# A nanobody against a primase C-terminal 2 domain-containing protein

## The starting design

The starting design is a 118-residue nanobody that sits against a largely helical surface of its target, a primase C-terminal 2 domain-containing protein from Bacteroidota. All structures and changes in binding described here are computed predictions, with no measurement to confirm them.

Target sequence: MTFSEFQDSLQNDQPPAGLSDALRALWYAGKDDWDRSHDVAQDIHTPDGSWIHAYLHRWEGDDWNANYWYRRAGRTMPKTSLKEEWKQITETILSI

Starting nanobody: QVQLQESGGGLVQPGGSLRLSCAASGSVFEISTMGWYRQVPGKERELVATITFVDVTKFADSARGRFTISRGNAKNTVYLQMNNLKPEDTAVYYCWSKYRARGTIETWGQGTQVTVSS

Predicted complex (target, then binder):
Amino acid sequence: MTFSEFQDSLQNDQPPAGLSDALRALWYAGKDDWDRSHDVAQDIHTPDGSWIHAYLHRWEGDDWNANYWYRRAGRTMPKTSLKEEWKQITETILSI
Amino acid sequence: QVQLQESGGGLVQPGGSLRLSCAASGSVFEISTMGWYRQVPGKERELVATITFVDVTKFADSARGRFTISRGNAKNTVYLQMNNLKPEDTAVYYCWSKYRARGTIETWGQGTQVTVSS
């Protein structure tokens, strides 16, 4: 699945079948459904899950909690916009 | 706090078009979902259209195919283009925003009247 196809899927009411949990979390984030995105992401016990979790806390302005999760993802809080980071995470996960 | 300033309402004949604008104050526009609701007297406000900060749009069935929504990030403004207007589109149209800041914060504009009449 390309990023363009993933982005186009956000026009539908339901996520595409067969998305990984990480991509589902990002799909809900793209729908501006923070709560569902967080519910999915908090149960992903990988660096990608920690990255999405950090992103969601940065989104809500909880920088202390966000920094905790960025460190667990092996990253630092970026200075790019939340829109730019959402694209970066999604493209990175899709390229795997 | 975010403030929303609406413009573009007015009187139009059936089949006509209007373009509503909503200017948002502050840096939170970049992280906000923006949209439009409308209210007919005696009824609850109803969704017309929304657009997320990643440009995902959603429309009520009554608006789909006739209305489009867009955002101008450089101007912190959201637009509702309304085409082929019908008398049943007569309502007060409210700009609406939602953003996350340790909880969900919603903000409403003052409303702008759209009247579709001969």

Residues are numbered sequentially along each chain, without an antibody numbering scheme, and every swap is in the binder.

In CDR1, Ile31 rests on the target's Leu82 and Thr33 hydrogen-bonds to its Asp32. In CDR2, Thr52 lies against that same aspartate, while Phe53, Val54 and Val56 cover a patch formed by target residues Leu10, Gly30, Trp59, Leu82, Lys83 and Trp86. The binder's Asp55 forms a salt bridge with that Lys83. CDR3 brings positive charge: Lys98 pairs with the target's Asp32, Arg100 with its Asp35 and Glu60, and Arg102 with its Asp62.

Each candidate is built on, and compared with, the parent sequence, meaning the best design up to that point.

## CDR2 and the tip of CDR3

The first candidate carries Asp55Phe and ranks worse than the starting design. The phenyl ring can lie against the target's Lys83, but it cannot make the salt bridge that the aspartate does. Nonpolar contact appears to be a poor substitute for charge pairing here.

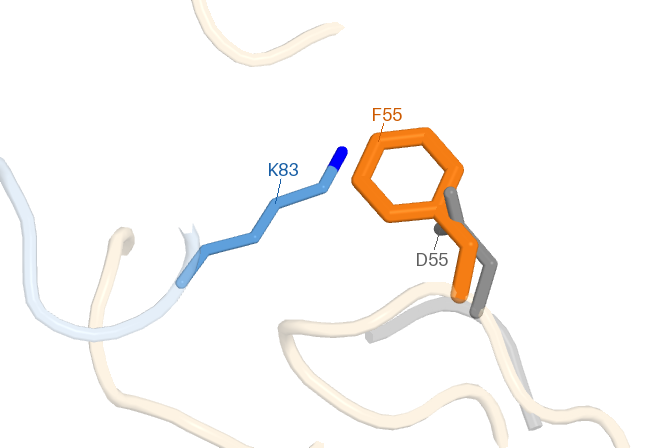
Asp55Phe beside the target's Lys83, with the old side chain in gray, the new one in orange and target residues in blue. Dashes in these pictures mark polar contacts in a single prediction; only those that persist from model to model count as bonds in the text.

With Arg102Phe, the ranking is about the same. The salt bridge to the target's Asp62 disappears, and the ring settles against Asp62 and Glu60 instead. Either that bridge contributes little or the new packing makes up for it, and the parent sequence keeps its arginine.

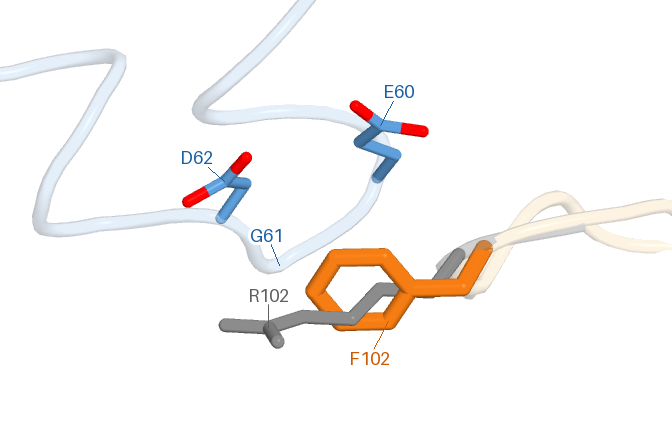
Arg102Phe with target residues Glu60, Gly61 and Asp62.

Phe53Glu ranks worse. The phenylalanine nestles among the target's Trp59, Leu82 and Lys83, whereas the glutamate version yields no reliable model of the complex. A likely reason is the cost of taking a carboxylate out of water and placing it against mostly nonpolar groups.

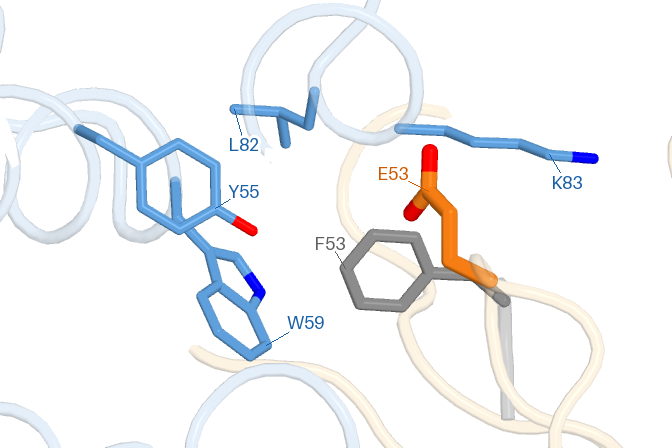
Phe53Glu with target residues Tyr55, Trp59, Leu82 and Lys83.

Gly103His leaves the ranking essentially unchanged and is not kept. Neither glycine nor histidine holds a steady contact with the target from this part of CDR3.

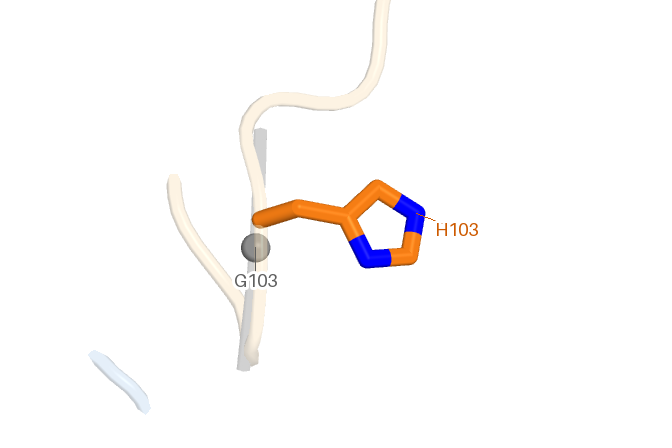
Gly103His, with no target residue near enough to be drawn.

The candidate with Asp55Trp ranks worse. Tryptophan removes the charge that pairs with the target's Lys83, and the complex can no longer be modelled with confidence. Together with the phenylalanine result, this suggests that the acid matters more than added surface.

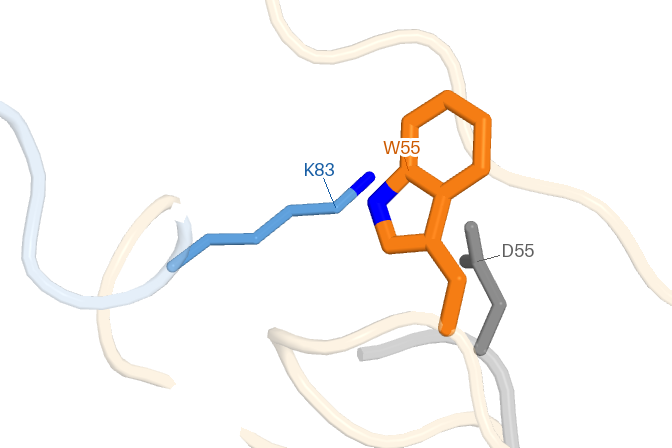
Asp55Trp beside the target's Lys83.

## Around the target's Trp59

Ile31Leu and Arg100Trp together rank far worse. In the parent sequence, Ile31 touches the target's Leu82, and Arg100 lies along its Trp34 and Trp59 while pairing with Asp35 and Glu60. The candidate has no dependable bound pose. Losing the arginine is the more drastic chemical change, but the effects of the swaps cannot be separated.

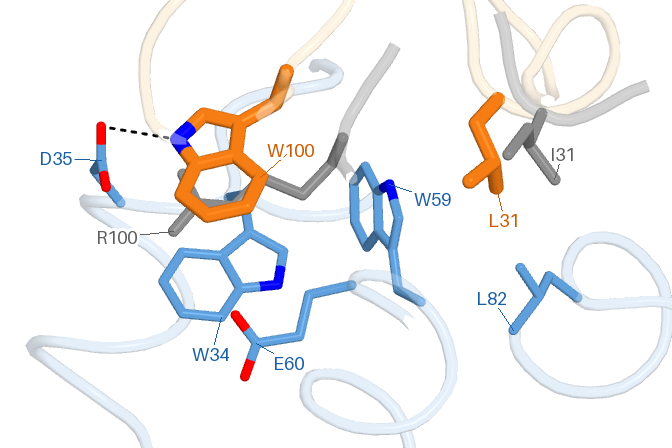
Ile31Leu and Arg100Trp with target residues Trp34, Asp35, Trp59, Glu60 and Leu82.

Ile31Arg ranks better. Like isoleucine, arginine packs against the target's Leu82, and it also reaches the backbone of the target's Trp59 with a hydrogen bond. A long carbon stem ending in hydrogen-bond donors plausibly suits a spot where a nonpolar side chain lies near accessible backbone. Arg31 joins the parent sequence.

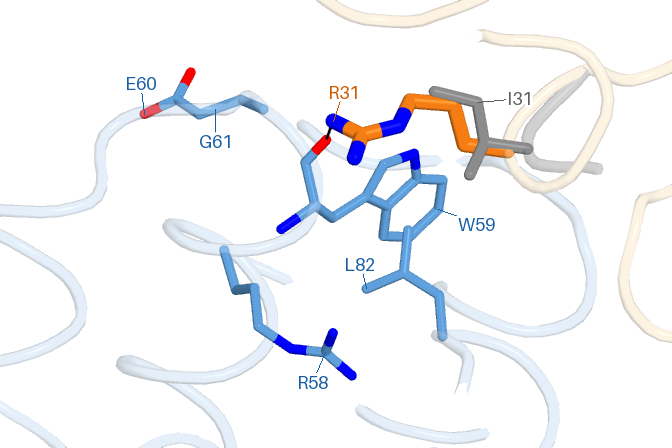
Ile31Arg with target residues Arg58, Trp59, Glu60, Gly61 and Leu82.

On this new parent sequence, Phe53Glu ranks worse. The glutamate still touches the target's Trp59, but it gives up Leu82 and Lys83 and comes close to the like charge of the target's Asp32. The binder's Arg31 gains a hydrogen bond from its own backbone to Trp59 but leaves Leu82, and Arg100 leaves Trp59. Repulsion and lost packing probably both contribute.

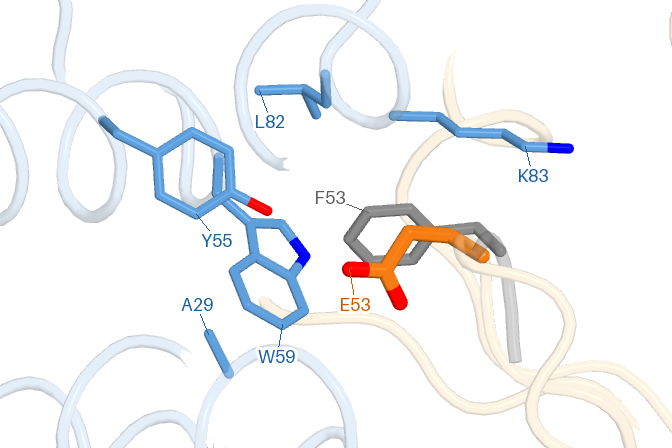
Phe53Glu with target residues Ala29, Tyr55, Trp59, Leu82 and Lys83.

## Toward the target's Leu10 and its acidic patch

Combining Val56Thr with Lys98Val gives a candidate that ranks far worse. The first swap puts a hydroxyl where valine meets the target's Leu10, and the second removes the salt bridge to its Asp32. No trustworthy pose emerges, and either change, or both, could be responsible.

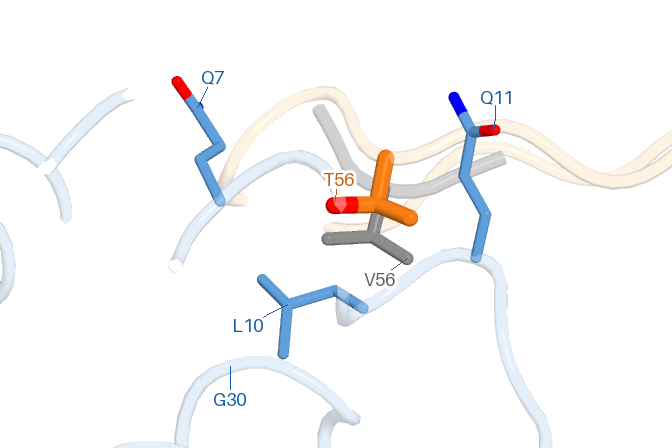
Val56Thr with target residues Gln7, Leu10, Gln11 and Gly30.

Arg100Gly with Ala101Val ranks worse. Glycine only grazes the target's Asp32 and Trp34, while Val101, where alanine just brushed Glu60, takes over the packing on the target's Trp34, Trp59 and Glu60. Elsewhere in the binder, Arg31 adds contact with Trp59 and the Thr57 backbone hydrogen-bonds to the target's Gln11, while Phe53 loses touch with its Lys83. Nothing replaces the arginine's salt bridges, which may be why the new contacts fall short.

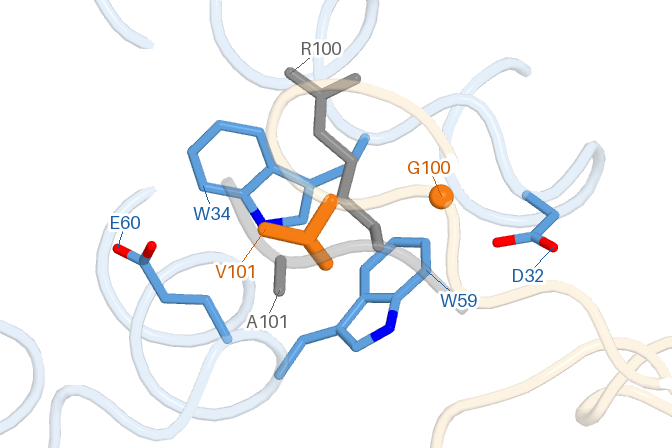
Arg100Gly and Ala101Val, with the old binder laid onto the new pose, beside target residues Asp32, Trp34, Trp59 and Glu60.

Val56Leu ranks worse than the parent sequence. Leucine keeps valine's contact with the target's Leu10 and extends to its Gln11 and Lys31, so lost contacts do not explain the result. The longer side chain may simply fit less comfortably beside these polar neighbors.

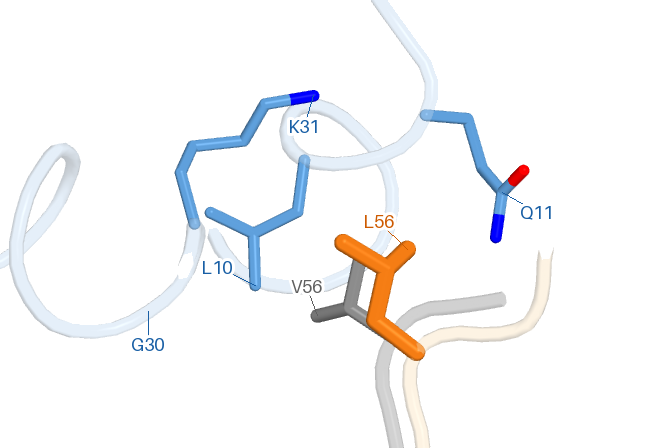
Val56Leu with target residues Leu10, Gln11, Gly30 and Lys31.

The pair Arg100Tyr and Ala101Pro ranks far worse, and its placement on the target is too uncertain to interpret. Tyrosine lacks the charge with which arginine engages the target's Asp35 and Glu60, and proline restricts the loop backbone right next door. The share due to each is unknown.

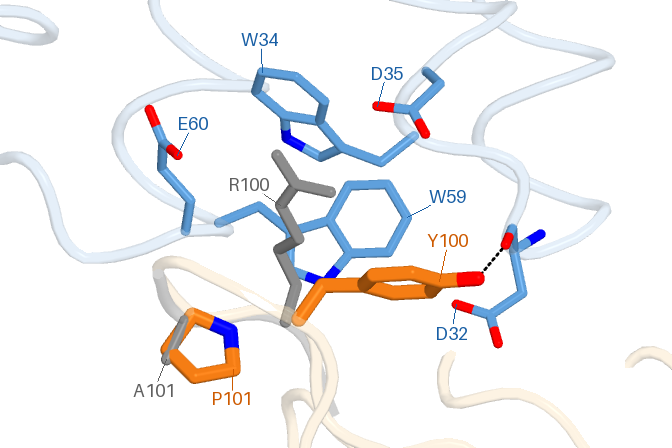
Arg100Tyr and Ala101Pro with target residues Asp32, Trp34, Asp35, Trp59 and Glu60.

## The surfaces around the target's Leu82, Lys83 and Trp34

A candidate with Phe53Val and Val54Glu ranks far worse. In the parent sequence, Phe53 covers the target's Trp59, Leu82 and Lys83, and Val54 fits against its Gly30, Lys83 and Trp86. Shortening one side chain while charging the next leaves no convincing bound model. Both could undermine this nonpolar patch, though neither is tested alone.

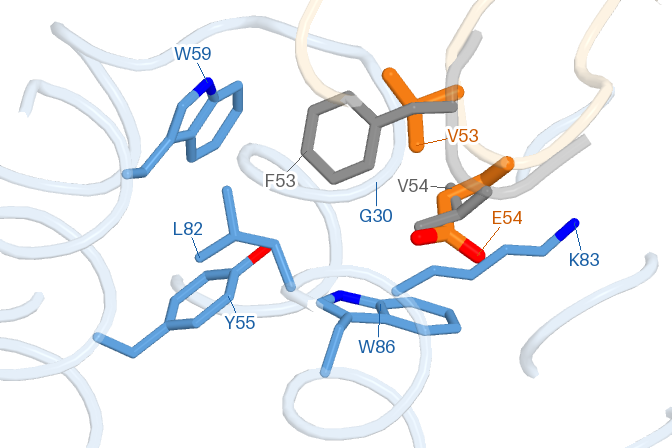
Phe53Val and Val54Glu with target residues Gly30, Tyr55, Trp59, Leu82, Lys83 and Trp86.

Glu30Pro plus Asp55Trp ranks far worse, with no reliable pose. The binder's Glu30 only skims the target's Ser81, whereas Asp55 supplies the salt bridge to its Lys83. The tryptophan already ranks worse by itself on the starting design, and proline may add strain in CDR1.

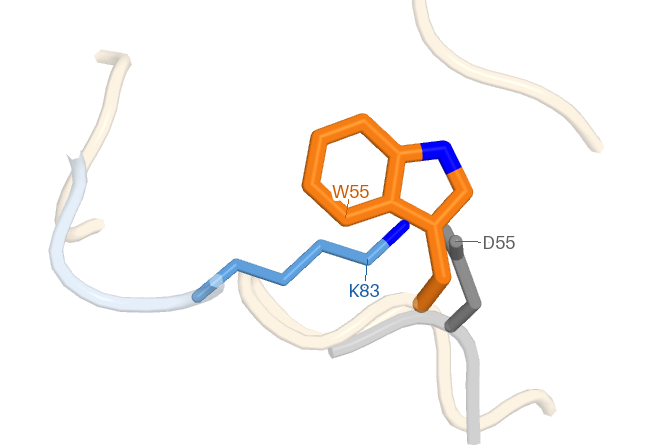
Asp55Trp beside the target's Lys83.

On its own, Arg100Leu ranks worse. Leucine preserves the packing on the target's Trp34, Trp59 and Glu60, and the binder's Arg102 even gains a backbone-to-backbone hydrogen bond with Glu60, but the salt bridges to Asp35 and Glu60 are gone. This is the clearest sign that position 100 needs its positive charge, and it fits the results with tryptophan, glycine and tyrosine.

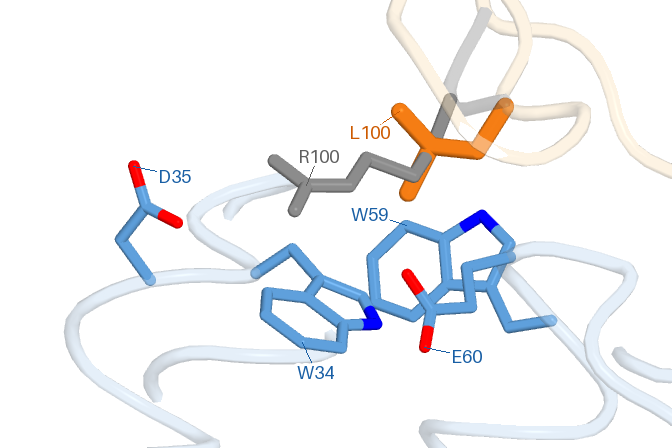
Arg100Leu with target residues Trp34, Asp35, Trp59 and Glu60.

## The CDR2 contact and the rim

Thr57Ile together with Ile105Thr ranks better, and both swaps enter the parent sequence. Position 57 makes only glancing contact with the target's Gln11 before and after, and position 105 has no steady target contact in either form. The contacts therefore do not explain the gain, and neither swap can be credited alone.

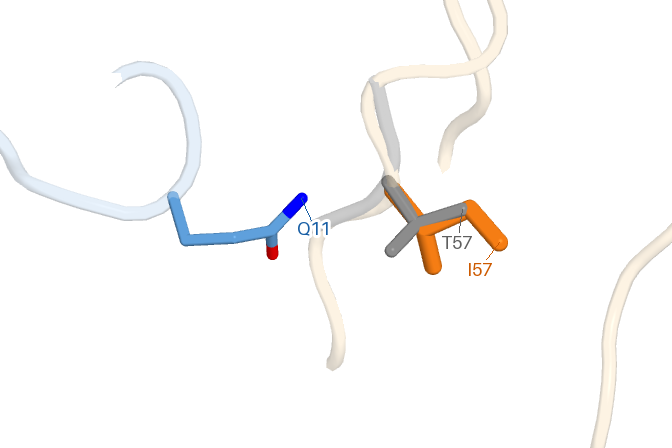
Thr57Ile beside the target's Gln11.

The Phe53Leu candidate ranks better and becomes the parent sequence. Leucine keeps the packing on the target's Trp59 and Leu82 but lacks phenylalanine's contact with Lys83. The site evidently does not require an aromatic ring. A somewhat smaller, more flexible nonpolar side chain may fit more easily, without the charge of glutamate or the shorter reach of valine.

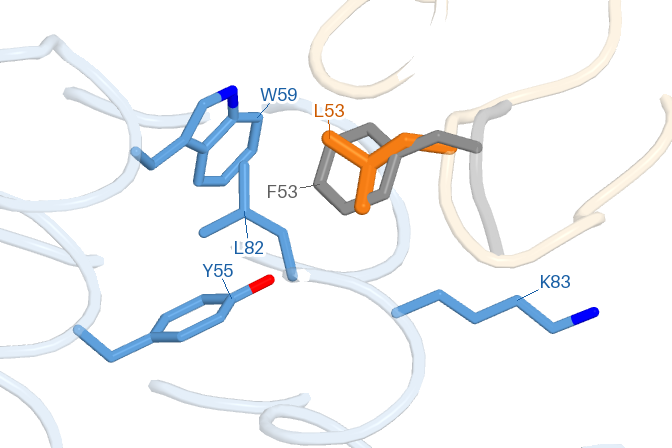
Phe53Leu with target residues Tyr55, Trp59, Leu82 and Lys83.

Glu30Asp makes no real difference to the ranking and is not carried forward. Both acids merely brush the target's Leu82, as expected of a position on the rim. The binder's Leu53 picks up contact with the target's Lys83, to no evident benefit.

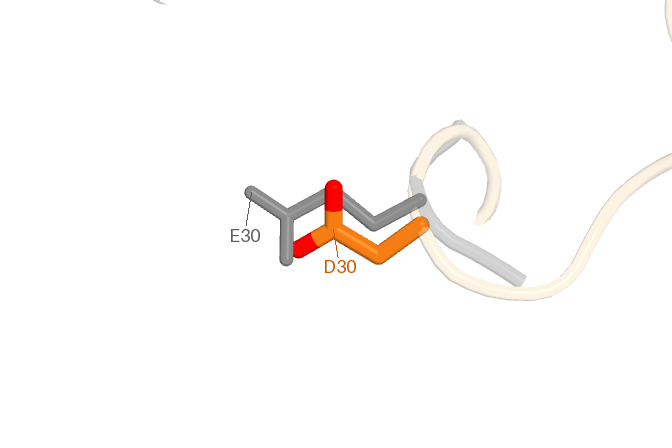
Glu30Asp, with no target residue close enough to be drawn.

Val28Ile with Ala101Ile ranks level with the parent sequence, which stays as it is. Position 28 makes no steady target contact either way, and Ile101 only extends alanine's light touch on the target's Glu60 to Gly61. The binder's Arg31 gains a hydrogen bond to the backbone of the target's Arg58, but this does not show in the ranking.

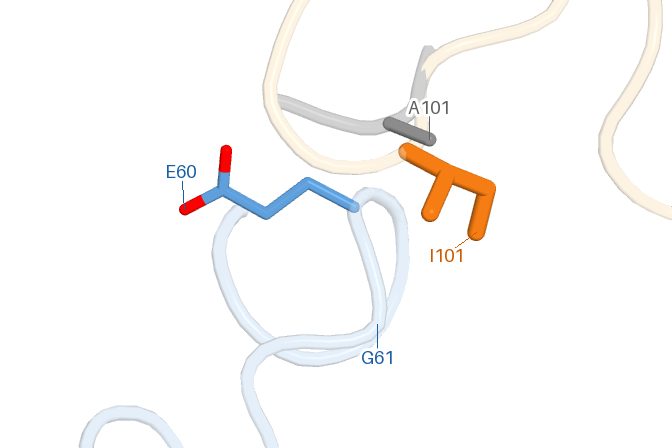
Ala101Ile with target residues Glu60 and Gly61.

## The resulting design

The best design carries Ile31Arg, Phe53Leu, Thr57Ile and Ile105Thr. It ranks far better than the starting design, and its interface is predicted with confidence.

Final nanobody: QVQLQESGGGLVQPGGSLRLSCAASGSVFERSTMGWYRQVPGKERELVATITLVDVIKFADSARGRFTISRGNAKNTVYLQMNNLKPEDTAVYYCWSKYRARGTTETWGQGTQVTVSS

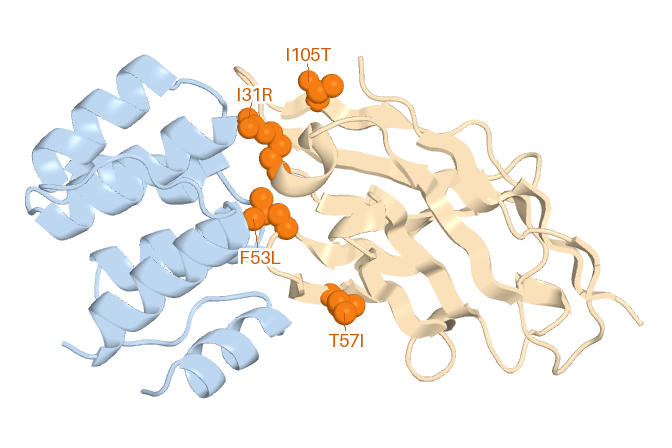
The whole final complex, with the target in pale blue, the binder in pale orange and the side chains that differ from the start as orange spheres.

## What this target wants from a binder

The predictions favor a close-fitting nonpolar CDR2 surface flanked by matched charges. Binder position 53 does best with leucine against the target's Trp59 and Leu82. Val54 covers the target's Gly30, Lys83 and Trp86, although it is never varied alone, and valine is preferred to leucine at position 56, beside the target's Leu10. Position 55 favors an aspartate to pair with the target's Lys83.

On the acidic side, the models favor arginine at position 100, lying on the target's Trp34 and bridging to its Asp35 and Glu60. Lys98 and Thr33 hold the target's Asp32, though neither is tested in isolation. Arginine is also favored at position 31, where it hydrogen-bonds with the target's Trp59. Ile57 and Thr105 are favored as a pair, for reasons the contacts do not reveal, while positions 28, 30, 101, 102 and 103 tolerate some change without gain.

The predictions argue against an acid at position 53, an aromatic ring in place of Asp55 and an uncharged residue at position 100. They also give no reason to pursue extra contact for its own sake, since a side chain can touch more of this target and still rank worse.